Designing a minibinder against Aflv_1588

The target is the UPF0145 protein Aflv_1588 from Anoxybacillus flavithermus.

Target sequence: MIVTTTNSIEGKQIEQYLGLVSGEVILGANVVRDFLASITDIIGGRSGTYESKLAEGREMAVQEMVKKARNMGANAVIGVDLDFETLRDGMMMCIATGTAVKLKE

Starting binder sequence: SREADERRLRQLAKMLREPMAKYNAEVAALEAAGEEDSEAKINELNYRFLKDHKPIIAEMLKVSFRIDQQ

This is the structural model for those sequences.
């Protein structure tokens, strides 16, 4: 499964547009706290720690989106975007969205 | 480019320097106090920090994803 933020993939033709897909993950307060702590590390010049905490929540949301796209018969998701919503009790919801497509073989 | 996105990510993090220092100090004070409601109060600080700085934090998520796509 190819996943990209772009609306096209070099050297590939889109055969079908299958529709909008999304993935959502709720991150508990302890994970949010770790995420916010990683911002402090980036400010201090430690980018590797930040990458691991953000990547965990983001990856879960992306994998949920990819699963839905695969169930629609997609072999790629284009126009992928990431966002979040602030939830009560110190939680957050990480959201991935994109367009499921079928690329010509 | 990857270099431009990495530079952007650091810039976004620097915009949070003062708010993050204040947040960390408030969390440290609540942890040192050790009161029964400290966890709920820290959760409220997390909520407010995320809400108050959403545009910067959301952009950091997007830039981080682009970096991983290379």
């Amino acid at each position: 499964m190819i996943v990209t933020t772009t609306n096209s993939i070099e050297g590939k033709q889109i055969e079908q547009y299958l529709g909008l897909v999304s993935g959502e993950v709720i991150l508990g307060a302890n994970v949010v706290r770790d995420f916010l702590a990683s911002i402090t590390d980036i400010i201090g010049g430690r980018s590797g720690t930040y990458e691991s905490k953000l990547a965990e929540g983001r990856e879960m949301a992306v994998q949920e989106m990819v699963k839905k796209a695969r169930n629609m018969g997609a072999n790629a998701v284009i126009g992928v975007d990431l966002d979040f919503e602030t939830l009560r009790d110190g939680m957050m919801m990480c959201i991935a969205t994109g367009t499921a497509v079928k690329l010509k073989e | 480019s990857r270099e431009a996105d990495e530079r952007r990510l650091r810039q976004l993090a620097k915009m949070l320097r003062e708010p993050m220092a204040k947040y960390n100090a408030e969390v440290a004070a609540l942890e040192a106090a050790g009161e029964e409601d400290s966890e709920a109060k820290i959760n409220e600080l997390n909520y407010r920090f995320l809400k108050d700085h959403k545009p910067i934090i959301a952009e950091m998520l997007k830039v981080s994803f682009r970096i991983d796509q290379q």

All structures and outcomes here are computed rather than measured, so real binding may differ.

What happens with glutamine in place of Ile57, on the binder's second helix? Computed binding goes down. Isoleucine rests against the target's Phe35 and Phe84, and glutamine reaches the same rings. A polar amide is probably a poorer partner for that greasy surface than a hydrocarbon branch. The starting design remains the current lead.

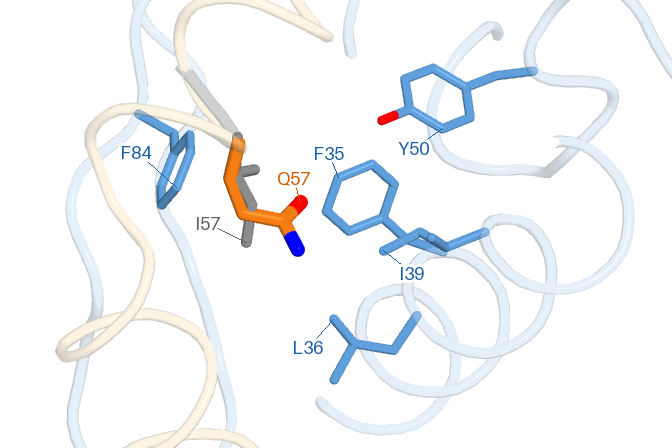
Glutamine (orange) in place of Ile57 (gray), with target residues including Phe35 and Phe84 in blue. Each close-up shows one of several predicted models, with close polar atoms joined by dashes; the description keeps to bonds found in a majority of the models.

How does the binder fare with tryptophan in place of both Asn46 and Phe65, glutamine in place of Leu50 and valine in place of Ile57? It is expected to be a far weaker binder, and the swaps are dropped. Trp65 keeps phenylalanine's partners and Trp46 extends its reach, but positions 50 and 57 both lose the target's Phe84, and the binder shifts on the target. Uncovering that ring may be costly, although no single swap can be blamed.

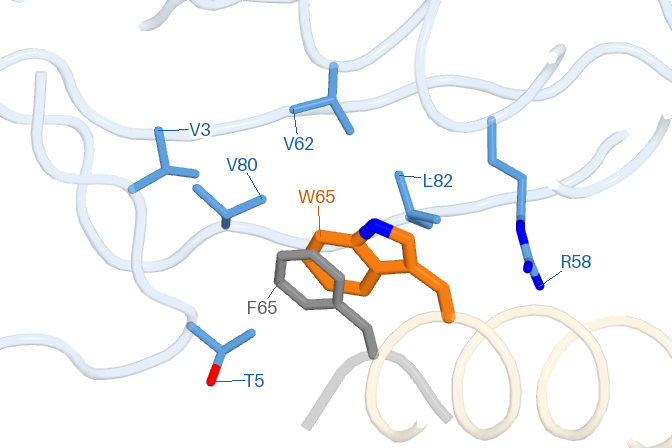
Tryptophan in place of Phe65, near the target's Thr5, Arg58, Val62, Val80 and Leu82.

What about leucine in place of both Asn43 and Arg66? Predicted binding is about the same, so the current lead stays. Leu43 still touches the target's Gly90 but cannot make asparagine's hydrogen bond to the backbone of target Asp89, which suggests that bond is dispensable. Position 66 only grazes the target's Thr5 with either side chain.

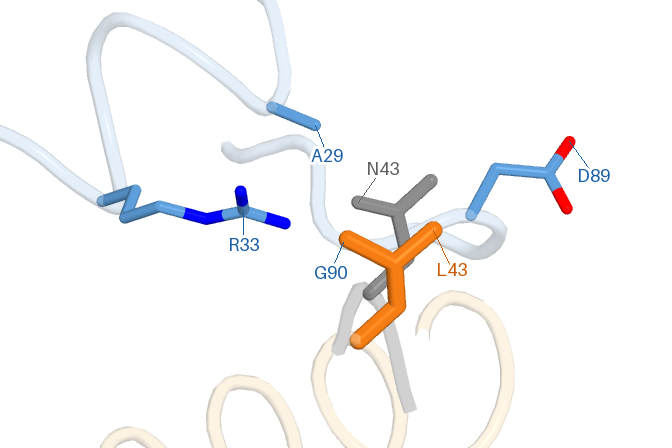
Leucine in place of Asn43, beside the target's Asp89 and Gly90.

Does alanine in place of Arg17, on the first helix, make a difference? Computed binding hardly moves, and the swap is not kept. Both residues meet the target's Ile43, so in this setting the long, charged side chain seems to add little.

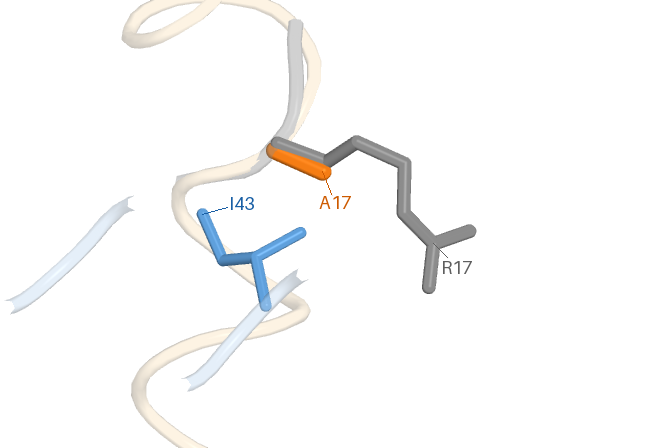
Alanine in place of Arg17, with the target's Ile43.

What follows from tryptophan in place of Leu9, methionine in place of Arg17, isoleucine in place of Met20 and phenylalanine in place of Met60? The set is predicted to diminish binding and is left behind. Trp9 spreads beyond the target's Tyr50 to Ile42, Ser47 and Gly48, and Met17 stays on target Ile43. However, positions 20 and 60 both leave the target's Ile39, and the binder's Asn24 loses its hydrogen bond to target Thr40. The fit along this target helix may have suffered.

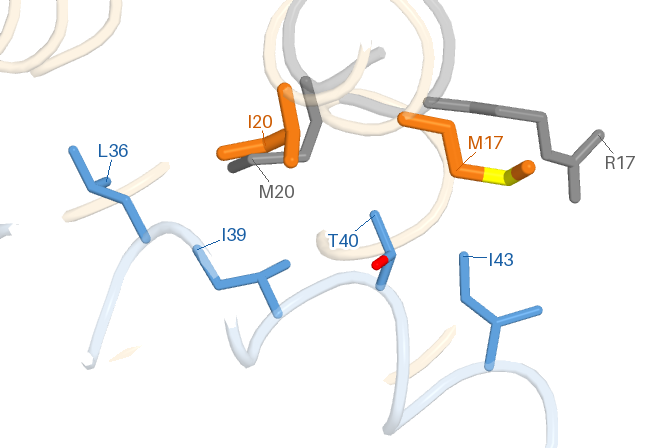
Isoleucine in place of Met20 and methionine in place of Arg17, with the target's Leu36, Ile39, Thr40 and Ile43.

And if phenylalanine in place of Met60 comes with asparagine in place of Asp68? The variant is expected to bind about as well as the current lead, which stands. This time Phe60 holds on to the target's Ile39 while adding Phe35 and Ile42. Asn68 gives up a salt bridge to the target's Arg58 and lies against its Tyr50. A gain and a loss may cancel, or both may be minor.

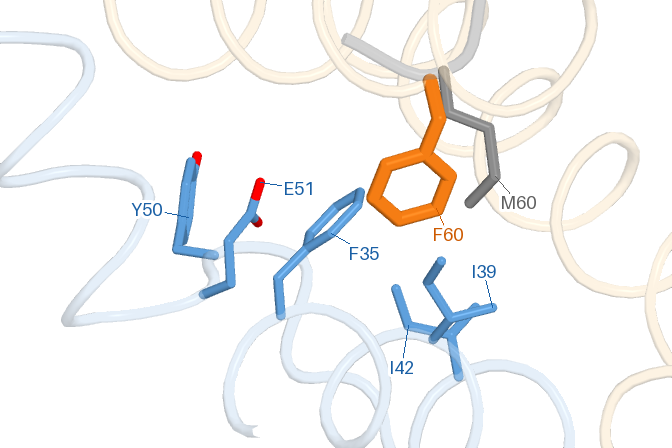
Phenylalanine in place of Met60, near the target's Phe35, Ile39 and Ile42.

How does the target take tryptophan in place of Ala13 and tyrosine in place of Leu61? Computed binding falls, and neither swap is kept. Trp13 adds the target's Tyr50 to its contact with Ile42, while Tyr61 retains target Leu54 and Phe84 and adds Asp83, Met92 and Cys94. Meanwhile, the binder's Leu16 parts from target Ile39, and its Ala58 from target Phe84. Large rings can touch more surface while perhaps holding their neighbours away from it.

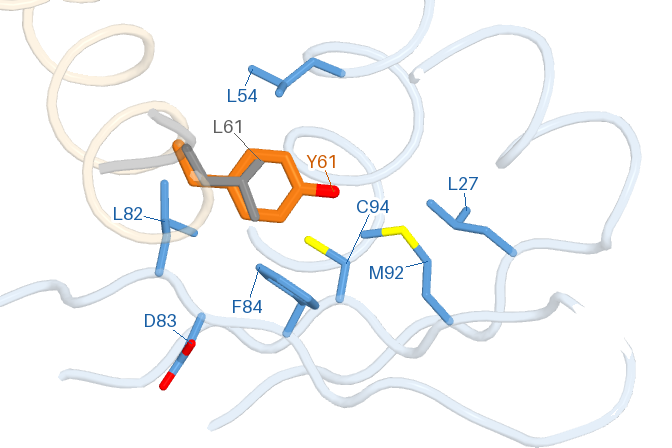
Tyrosine in place of Leu61, among the target's Leu54, Asp83, Phe84, Met92 and Cys94.

What comes of glutamine in place of Lys14 and threonine in place of Tyr47? The pair is predicted to boost binding, and this design becomes the current lead. Lys14 only brushes the target's Ile43, whereas glutamine hydrogen-bonds to its backbone. Thr47 trades tyrosine's contact with target Thr86 and Leu87 for a hydrogen bond to the backbone of Gly90, in a target loop. Neutral polar side chains plausibly suit these backbone groups, but this round cannot divide the credit.

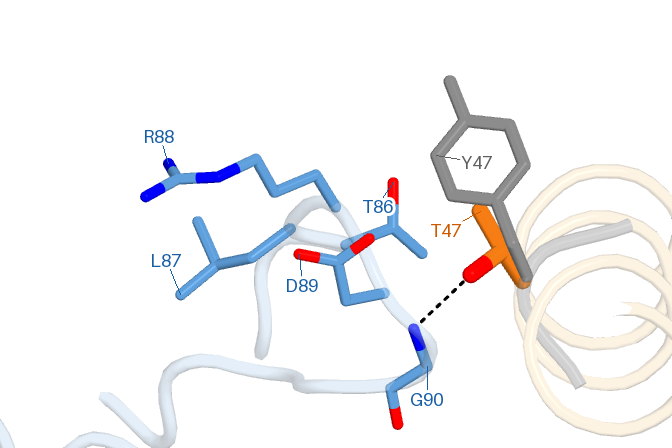
Threonine in place of Tyr47, beside the target's stretch from Thr86 to Gly90.

With those swaps carried forward, what does serine in place of Tyr23 do? Computed binding goes up slightly, making this the current lead. Tyrosine leans on the target's Leu36, while serine has no lasting partner. Elsewhere, the binder's Arg17 regains target Ile43, and the backbone of its Ser64 hydrogen-bonds to target Arg58. The contacts at position 23 itself do not explain the small gain.

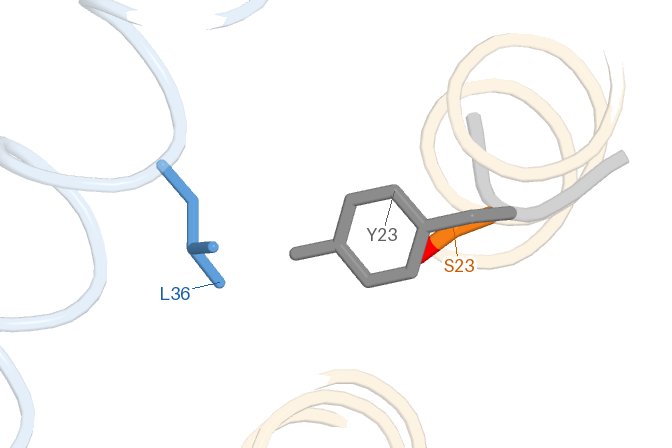
Serine in place of Tyr23, with the target's Leu36.

Where do alanine in place of Arg17 and isoleucine in place of Asn46 take the design? It is expected to be a weaker binder, so the current lead holds. Ala17 still meets the target's Ile43, and Ile46 adds target Arg33 and Gly90 to the existing contact with Leu36. But hydrogen bonds disappear between the binder's Gln14 and target Ile43, and between its Asn43 and target Arg33. Those losses may outweigh the added packing.

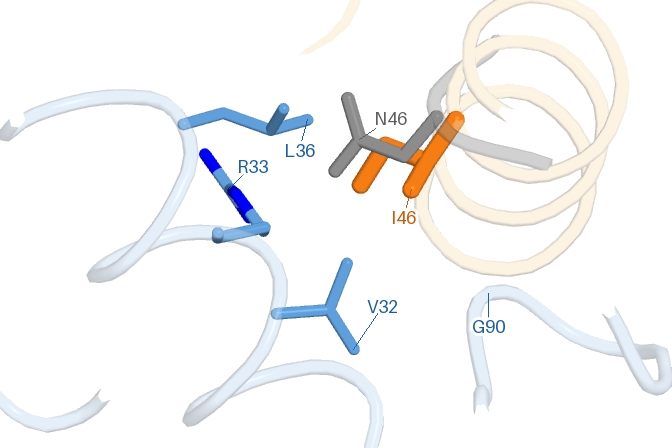
Isoleucine in place of Asn46, with the target's Val32, Arg33, Leu36 and Gly90.

What is the effect of glutamine in place of Arg10, leucine in place of Met20, methionine in place of Leu61 and aspartate in place of Ser64? Together they lower computed binding and are set aside. Gln10 hydrogen-bonds to the target backbone at Ile42 and Ile43, and Asp64 replaces serine's hydrogen bonds to target Arg58 with a salt bridge. Leu20, though, loses target Ile43, and position 61 moves from the target's Arg58, Leu82 and Asp83 to Leu54 and Phe84. Both rounds that replace Met20 have fared worse, hinting that its flexible chain fits well, but neither isolates it.

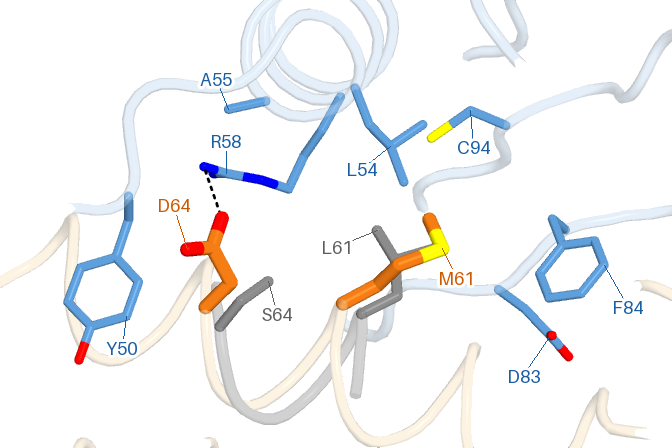
Methionine in place of Leu61 and aspartate in place of Ser64, near the target's Tyr50, Leu54, Arg58 and Phe84.

What does isoleucine in place of Asn46 do alone? Predicted binding is essentially unchanged, and the current lead stays. The side chain moves from the target's Leu36 to its Arg33 and Gly90, and the binder's Asn43 again loses its hydrogen bond to Arg33. The earlier drop with this swap therefore seems to involve the accompanying alanine at 17, even though that alanine is tolerated in the starting design.

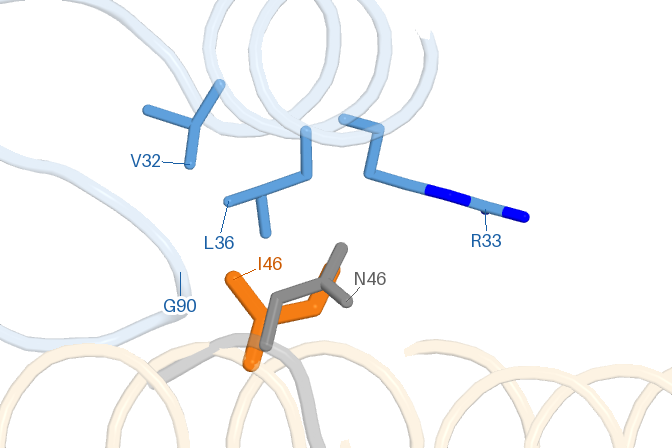
Isoleucine in place of Asn46, near the target's Val32, Arg33, Leu36 and Gly90.

How about leucine in place of Ala58? Computed binding stays about level, so the swap is not adopted. Leucine keeps alanine's contact with the target's Phe84 and extends to Asp83. That may be offset elsewhere, as the binder's Thr47 loses its hydrogen bond to target Gly90 and its Leu50 leaves target Met92.

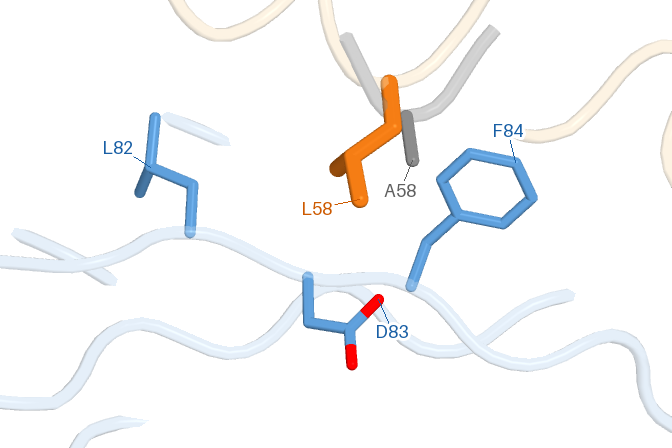
Leucine in place of Ala58, beside the target's Leu82, Asp83 and Phe84.

What if one design combines tyrosine in place of Ser23, isoleucine in place of Asn46, leucine in place of Ala58 and aspartate in place of Ser64? It is expected to be a stronger binder and becomes the current lead. Tyr23 returns to the target's Leu36, Ile46 nestles among target Val32, Arg33, Leu36 and Gly90, and Leu58 covers target Asp83 and Phe84. Asp64 stays against the target's Leu54 and pairs its negative charge with target Arg58. Since Ile46 and Leu58 each change little alone, the swaps may help one another. Asp64 could also be responsible, but it has not been tried by itself.

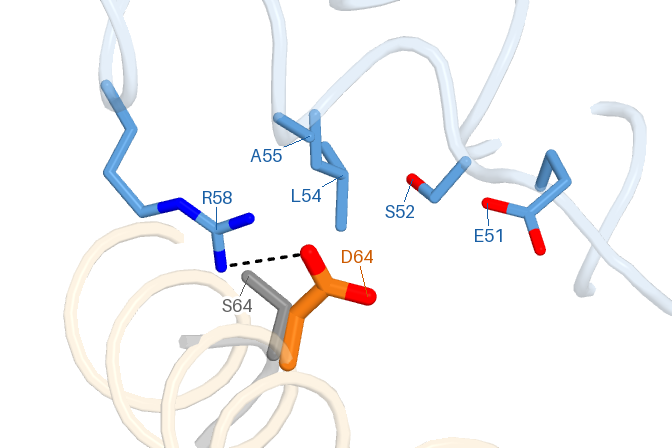
Aspartate in place of Ser64, near the target's Leu54, Ala55 and Arg58.

From there, what happens with leucine in place of Ile46 and serine in place of Asp64? The pair is predicted to diminish binding, and the current lead is retained. Leu46 keeps isoleucine's partners and adds the target's Ala29, while Ser64 offers target Arg58 hydrogen bonds instead of a salt bridge. The missing charge is a plausible cause. Leucine's different branching could also matter, and the binder's Asn24 loses its bond to target Thr40 as Leu50 slips off target Phe84.

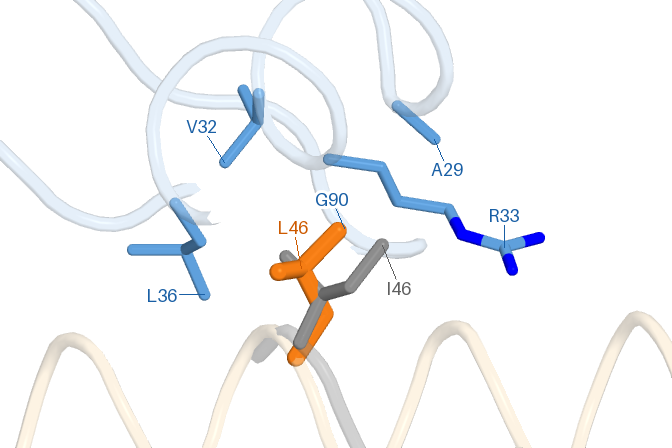
Leucine in place of Ile46, among the target's Ala29, Val32, Arg33, Leu36 and Gly90.

How does the design respond to aspartate in place of Leu61? No clear change in binding is predicted, and leucine stays. Leucine touches the target's Phe35, whereas aspartate forms a salt bridge with target Arg58 and uses its backbone to hydrogen-bond to target Tyr50. With a positive charge within reach, this position can apparently exchange a greasy contact for polar ones.

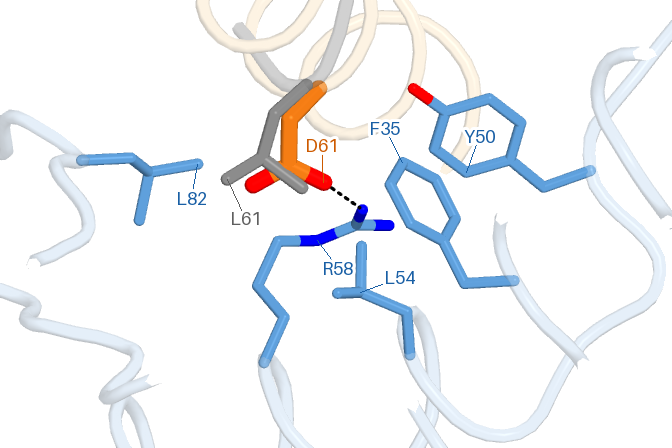
Aspartate in place of Leu61, near the target's Phe35, Tyr50 and Arg58.

What does lysine in place of Gln14 bring? Computed binding is much the same, and the current lead keeps glutamine. Lysine loses the hydrogen bond to the backbone of the target's Ile43 and only skims that residue, while the binder's Asp64 gains a hydrogen bond to target Thr49. This suggests that Thr47 matters more in the earlier pairing with Gln14, though the surrounding sequence has since changed.

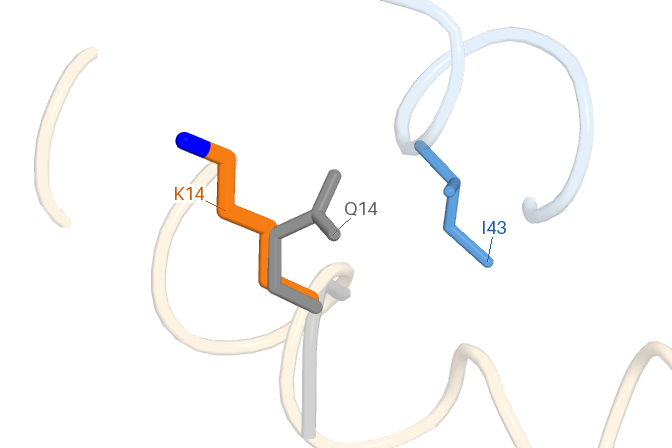
Lysine in place of Gln14, with the target's Ile43.

The best design overall is the current lead, which differs from the start by Gln14, Ile46, Thr47, Leu58 and Asp64. It is expected to be a far stronger binder than the starting design, and its interface is predicted with confidence.

Final binder sequence: SREADERRLRQLAQMLREPMAKYNAEVAALEAAGEEDSEAKINELITRFLKDHKPIILEMLKVDFRIDQQ

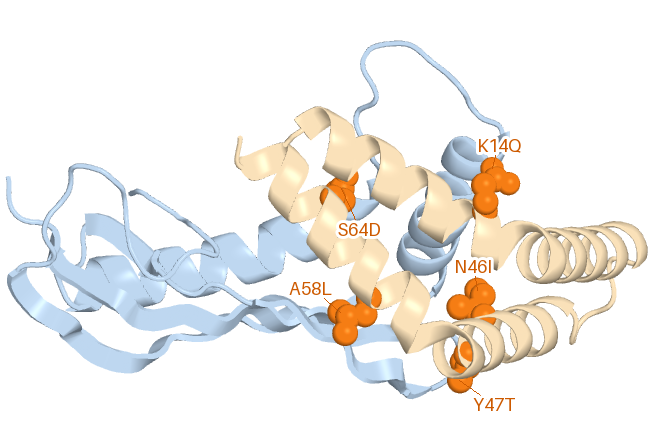
The final complex, with the target pale blue, the binder pale orange and side chains that differ from the start as orange spheres.

What, then, does this target want? The predictions favor a hydrophobic middle, with the binder's Leu50, Ile57 and Leu58 around the target's Phe84, and Phe65 against target Val62, Val80 and Leu82. The binder's Leu16, Met20 and Met60 cover target Ile39, while Tyr23, Ile46 and Phe49 meet target Leu36. Around this, they favor matched polar groups: a small hydrogen-bonding threonine at 47 for the target's Gly90 backbone, asparagine at 24 for its Thr40, and aspartate at 64, alongside Asp68, for its Arg58. Much of this support comes from combined swaps or contacts alone, and binder positions 14, 43 and 61 show some latitude.

The predictions disfavor glutamine at binder position 57 and, less certainly, replacing Leu50 or Met20. They also weigh against the combinations that put larger aromatic rings at 9, 13, 46, 61 or 65, where new contacts come with the loss of existing ones at the target's Ile39.